# Editing a minibinder against a DUF7668 protein

The target is a DUF7668 domain-containing protein from Gammaproteobacteria. The site considered here is made mostly of strands and neighbouring loops, including the end of the chain, and mixes nonpolar side chains with several acidic ones.

Target sequence: MTVPIVKDEETQQPIPTIWRDTIVKIVDAIRFNNIDDFNAIPYVKGVSEKDAEGFQENIEDYGCRLTNLPDATWQSSTCQWMREYWDALIDLYTVEEGESDLALYLRVHEKGQKFEFEVMSIHVG

Starting minibinder, 67 residues: MPDLLRLVEGRFLRKQARRPESEGSVLSFLAYLQRVAAKDPGFRRASYRIERDGGNATLRPRIEPRQ

The variants form a ranked series, each made from the current lead, the best design so far, and compared with it. Nothing here is measured: structures and outcomes alike come from computational prediction.

## 1. Binder position 12

Problem: The starting design has no reliable pose, so the contacts of its Phe12, in the first helix, are unknown. Does tyrosine in place of Phe12 make a better binder?

Solution: No, a worse one is predicted, and the starting design stays. The variant cannot be placed reliably either, so no contact explains the cost of the added hydroxyl.

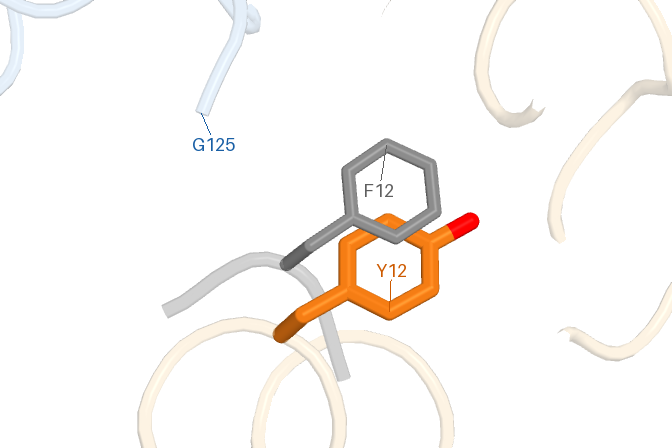
Tyrosine (orange) in place of binder Phe12 (gray), with target Gly125 (blue). Each close-up shows one of several predicted models, with close polar atoms joined by dashes; only those that persist from model to model count as bonds in the text.

## 2. Binder position 3

Problem: Binder Asp3 lies in the opening loop, its contacts likewise uncertain. What is the effect on binding of serine in place of Asp3?

Solution: Positive, as modelled, and this variant becomes the current lead. The binder now has a credible pose, though Ser3 only grazes target Met82. The benefit may come from shedding a negative charge that an acidic site would repel.

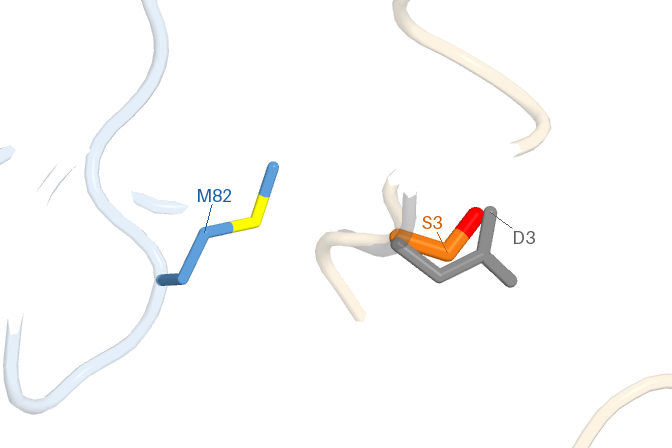
Serine in place of binder Asp3, with target Met82.

## 3. Binder position 15

Problem: Lys15, in the binder's first helix, forms a salt bridge with target Asp101 and a hydrogen bond to the backbone of target Gly125. Should tyrosine in place of Lys15 be avoided?

Solution: Yes, predicted binding drops sharply, so lysine stays. The binder no longer settles into a dependable pose. Tyrosine cannot supply lysine's positive charge, which probably helps anchor this helix.

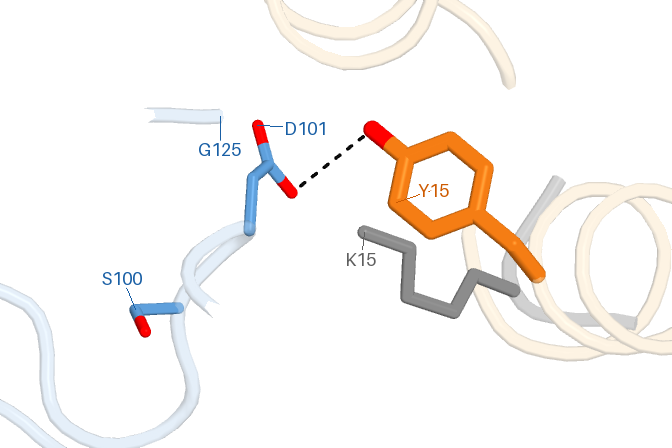
Tyrosine in place of binder Lys15, with target Ser100, Asp101 and Gly125.

## 4. Binder position 7

Problem: Leu7, in the binder's first helix, rests against target Gln12, Asp87 and Leu89. Is complex formation favoured or disfavoured by phenylalanine in place of Leu7?

Solution: Favoured, by prediction, and the edit is carried forward. Phe7 keeps those partners and also reaches target Thr78, Cys79, Gln80 and Met82. Its broad ring probably covers the strand surface more fully. Elsewhere, binder Pro2 meets target Arg83, while binder Lys15 moves its salt bridge from target Asp101 to Asp91 and leans on target Gly125.

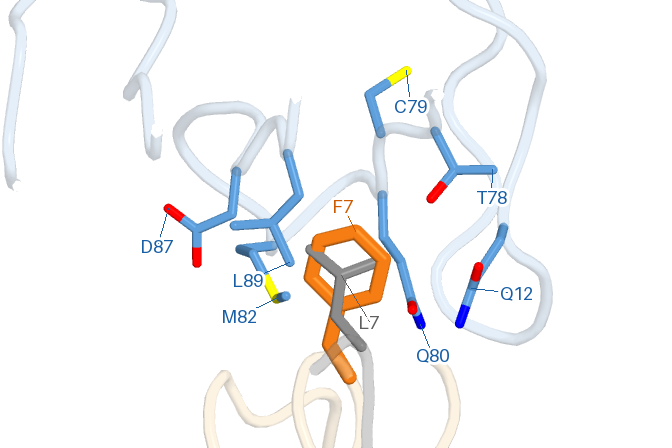
Phenylalanine in place of binder Leu7, with target Gln12, Thr78, Cys79, Gln80, Met82, Asp87 and Leu89.

## 5. Binder position 12

Problem: In the current lead, Phe12 lies against target Gly125. Can I order serine in place of Phe12 without worrying about losing binding?

Solution: No, binding is expected to fall steeply, and phenylalanine stays. The variant has no trustworthy pose. Glycine leaves its backbone open to a flat ring, and small, polar serine probably cannot provide the same cover.

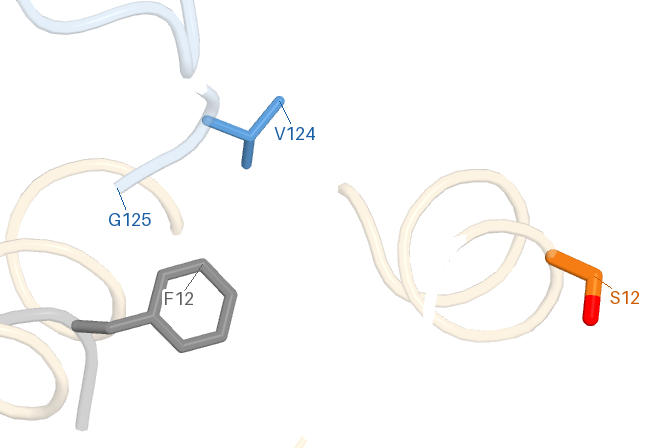
Serine in place of binder Phe12, laid onto the earlier design's pose, with target Val124 and Gly125.

## 6. Binder position 11

Problem: Arg11, in the binder's first helix, forms a salt bridge with target Asp91, touches target Leu89 and hydrogen-bonds to the target backbone at Ser76 and Gly125. Does histidine in place of Arg11 make a better binder?

Solution: Yes, a far better one is predicted, and it becomes the current lead. His11 hydrogen-bonds to target Thr78 and Asp91 while still touching Leu89. Binder Arg18 gains a salt bridge with target Asp91, and binder Lys15 stops leaning on target Gly125. The compact ring may fit these strands better, leaving a neighbour to pair with the acid.

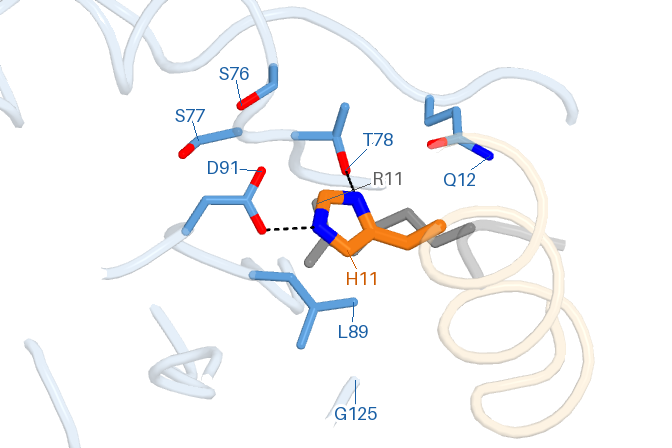
Histidine in place of binder Arg11, with target residues including Ser76, Thr78, Leu89, Asp91 and Gly125.

## 7. Binder position 32

Problem: Tyr32, in the binder's second helix, sits against target His123. What is the effect on binding of arginine in place of Tyr32?

Solution: Strongly negative, as computed, so tyrosine stays. Arg32 still touches target His123 and adds a hydrogen bond to it, while binder His11 trades its bond to target Thr78 for one to the Gly125 backbone. A flexible, charged side chain may be a poor substitute for the ring's nonpolar surface.

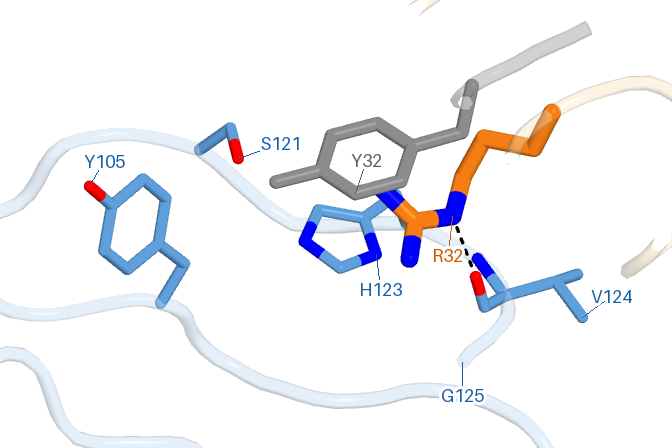
Arginine in place of binder Tyr32, with target Tyr105, Ser121, His123, Val124 and Gly125.

## 8. Binder position 32

Problem: The current lead presents its Tyr32 ring to target His123. Should serine in place of Tyr32 be avoided?

Solution: Yes, modelled binding drops a long way, and the edit is set aside. Ser32 touches target His123 and hydrogen-bonds to the backbone of target Val124. Binder Arg19 gains a salt bridge with target Glu99, but binder Ser25 loses its packing against target Asp101. As with arginine, a new hydrogen bond apparently cannot repay lost nonpolar contact.

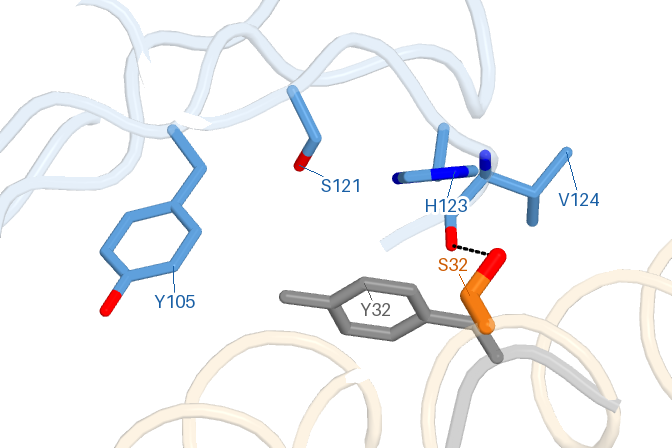
Serine in place of binder Tyr32, with target Tyr105, Ser121, His123 and Val124.

## 9. Binder position 29

Problem: Phe29, in the binder's second helix, lies against target Val124 and Gly125. Is complex formation favoured or disfavoured by serine in place of Phe29?

Solution: Neither; predicted formation is about the same, and the current lead stands. Ser29 only brushes those residues. Binder Glu21 comes against target Asp101, and binder His11 loses its bond to target Thr78. The ring seems less important than its contacts suggest.

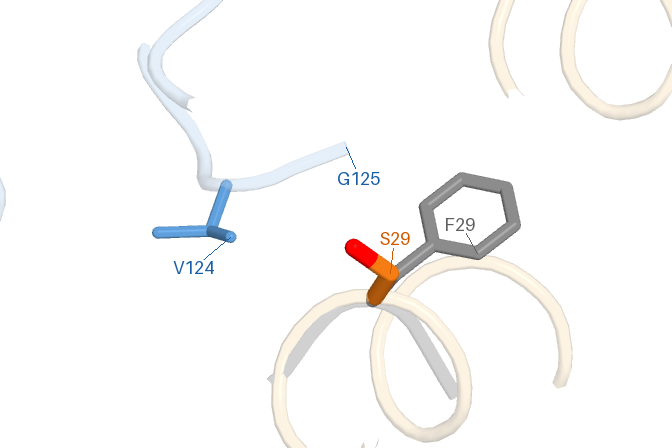
Serine in place of binder Phe29, with target Val124 and Gly125.

## 10. Binder position 35

Problem: Arg35, in the binder's second helix, makes no consistent contact with the target. Can I order glutamate in place of Arg35 without worrying about losing binding?

Solution: Yes, binding is expected to hold roughly steady, though the edit is not kept. Glu35 has no regular partner either, which probably explains why reversing the charge matters little.

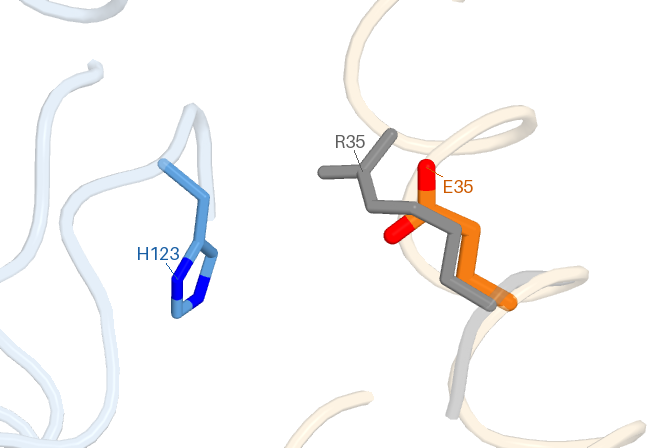
Glutamate in place of binder Arg35, with target His123.

## 11. Binder position 14

Problem: Arg14, in the binder's first helix, touches and hydrogen-bonds to target Gln12. Does tryptophan in place of Arg14 make a better binder?

Solution: No, the prediction is a worse one, so arginine stays. Trp14 rests on target Ser76 instead. Binder His11 now touches target Thr78 without a hydrogen bond, binder Lys15 loses its bond to the backbone of target Asp101, and binder Arg18 loses its salt bridge with target Asp91. Although binder Arg19 pairs with target Glu99, the bulky ring appears to unsettle the surrounding polar network.

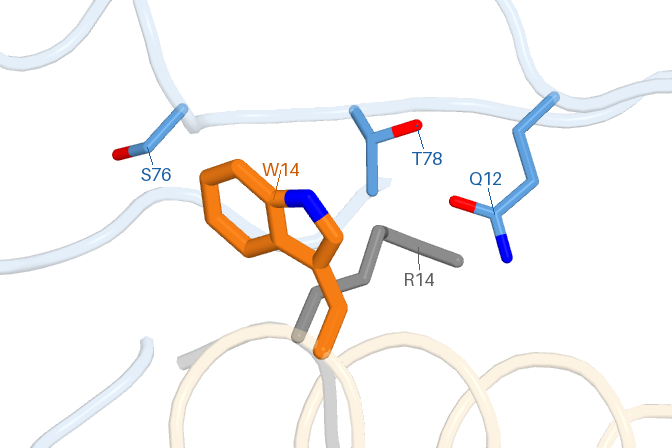
Tryptophan in place of binder Arg14, with target Gln12, Ser76 and Thr78.

## 12. Binder position 29

Problem: Binder Phe29 meets the target's chain end at Val124 and Gly125. What is the effect on binding of leucine in place of Phe29?

Solution: Negative, as modelled, and phenylalanine stays. Leu29 keeps only target Val124. Binder His11 exchanges its bond to target Thr78 for one to the Gly125 backbone, binder Phe7 gains a backbone hydrogen bond to target Gln12, and binder Glu21 touches target Asp101. Since the smaller serine is tolerated, these contacts do not explain the decline.

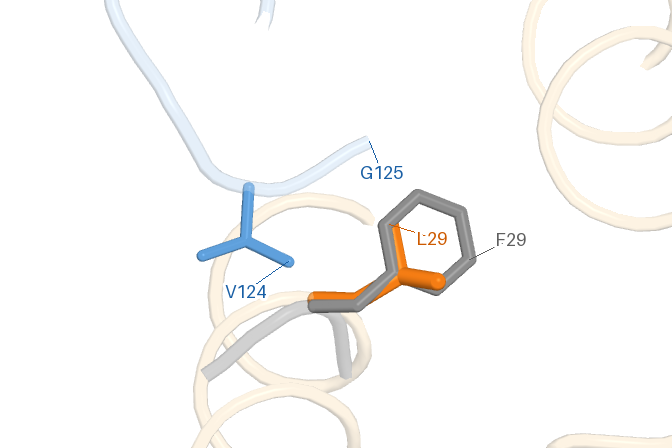
Leucine in place of binder Phe29, with target Val124 and Gly125.

## 13. Binder position 12

Problem: The ring of binder Phe12 rests on target Gly125. Should histidine in place of Phe12 be avoided?

Solution: Yes, computed binding drops, and the current lead is unchanged. His12 still touches target Gly125 and adds a hydrogen bond to its backbone, while binder His11 loses its bond to target Thr78. Tyrosine, serine and histidine are all more polar than phenylalanine, suggesting that this position prefers a wholly nonpolar ring.

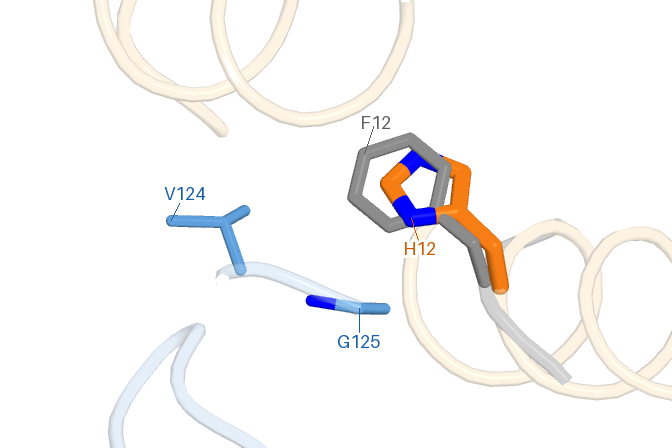
Histidine in place of binder Phe12, with target Val124 and Gly125.

## 14. Binder position 32

Problem: Binder Tyr32 contacts target His123. Is complex formation favoured or disfavoured by valine in place of Tyr32?

Solution: Neither; the prediction is about level, and tyrosine is retained. Val32 keeps the contact with target His123. Binder His11 reaches target Ser77, and binder Arg14 loses its hydrogen bond to target Gln12. Set beside arginine and serine, valine suggests that nonpolar surface matters more here than an aromatic ring.

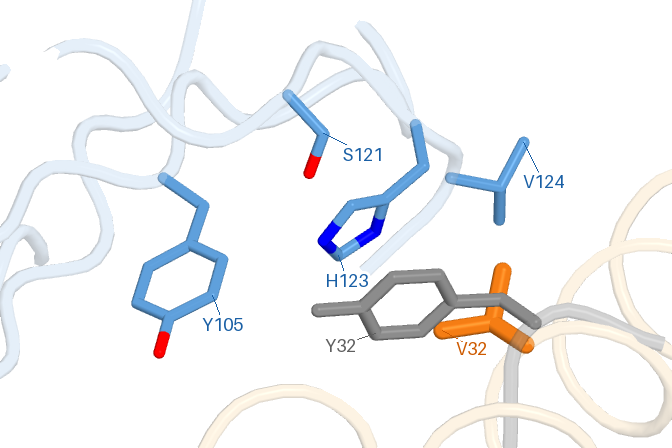
Valine in place of binder Tyr32, with target Tyr105, Ser121, His123 and Val124.

## 15. Binder position 21

Problem: Glu21, in the loop between the binder's helices, lies near target Asp101, which is also negative. Is the variant with isoleucine in place of Glu21 a poorer binder than the current lead?

Solution: No, it is predicted to bind better, and it is carried forward. Ile21 nestles against target Asp101, probably replacing repulsion with useful packing. Binder Arg19 gains a salt bridge with target Glu99, while binder Arg14 gives up its hydrogen bond to target Gln12.

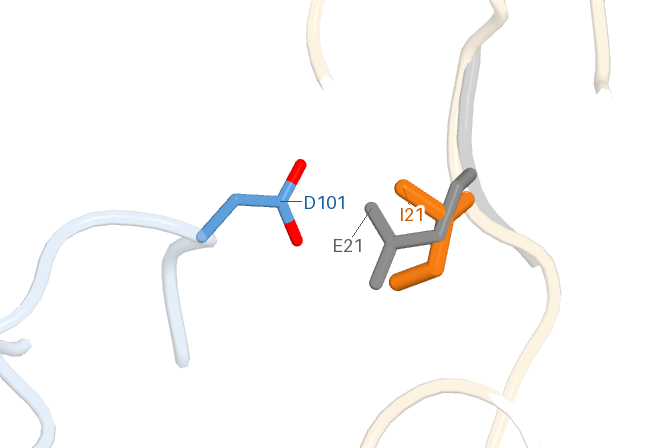
Isoleucine in place of binder Glu21, with target Asp101.

## 16. Binder position 45

Problem: Arg45, in the binder's first strand, has no lasting contact with the target. Can I order leucine in place of Arg45 without worrying about losing binding?

Solution: Yes, binding is expected to improve, and the edit is kept. Leu45 also lacks a target partner, and binder Met1 stops touching target Arg83. The contacts do not account for the gain; an effect on the binder's own fold is possible.

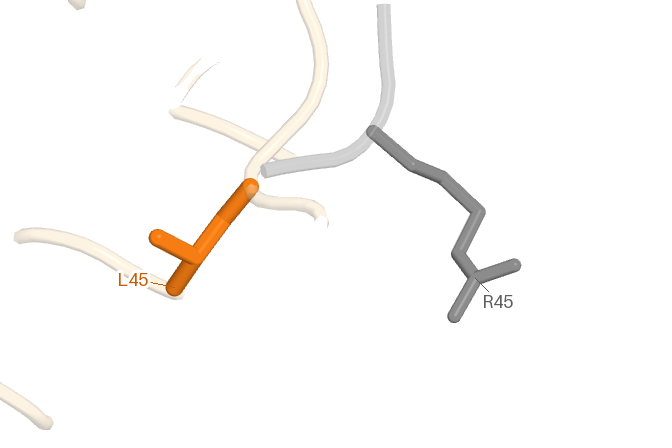
Leucine in place of binder Arg45, with no target residue near enough to draw.

## What this target wants from a binder

Variant 16 is the best overall, carrying Ser3, Phe7, His11, Ile21 and Leu45. It ranks far above the starting design, and its interface is predicted with confidence.

Final sequence: MPSLLRFVEGHFLRKQARRPISEGSVLSFLAYLQRVAAKDPGFRLASYRIERDGGNATLRPRIEPRQ

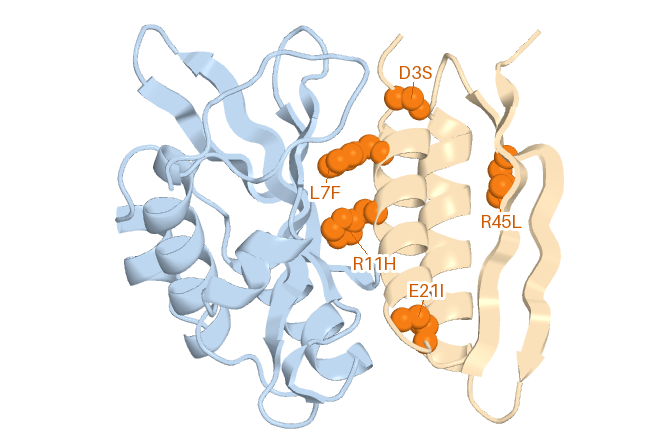
The final complex, with the target pale blue, the binder pale orange and side chains that differ from the start as orange spheres.

The predictions favour an interface carried mainly by the binder's first helix. Position 7 suits a broad aromatic ring spanning target Thr78, Gln80, Met82 and Leu89. Position 11 suits histidine, bonded to target Thr78 and Asp91, and position 12 suits phenylalanine against target Gly125.

They also favour positive charge facing the target's acids: binder Lys15 pairs with target Asp91, binder Arg18 with target Glu99, and binder Arg19 with target Glu99 and Asp101. Nearby, binder position 21 does better with isoleucine than with an acid. In the second helix, position 32 appears to need nonpolar surface against target His123, from either tyrosine or valine. Binder Ser3 and Leu45 are favoured despite little or no contact.

The predictions argue against acids at binder positions 3 and 21, more polar replacements at 12 and 32, tryptophan at 14, tyrosine at 15 and leucine at 29. An added hydrogen bond alone is no reason to expect tighter binding, especially when it costs nonpolar contact.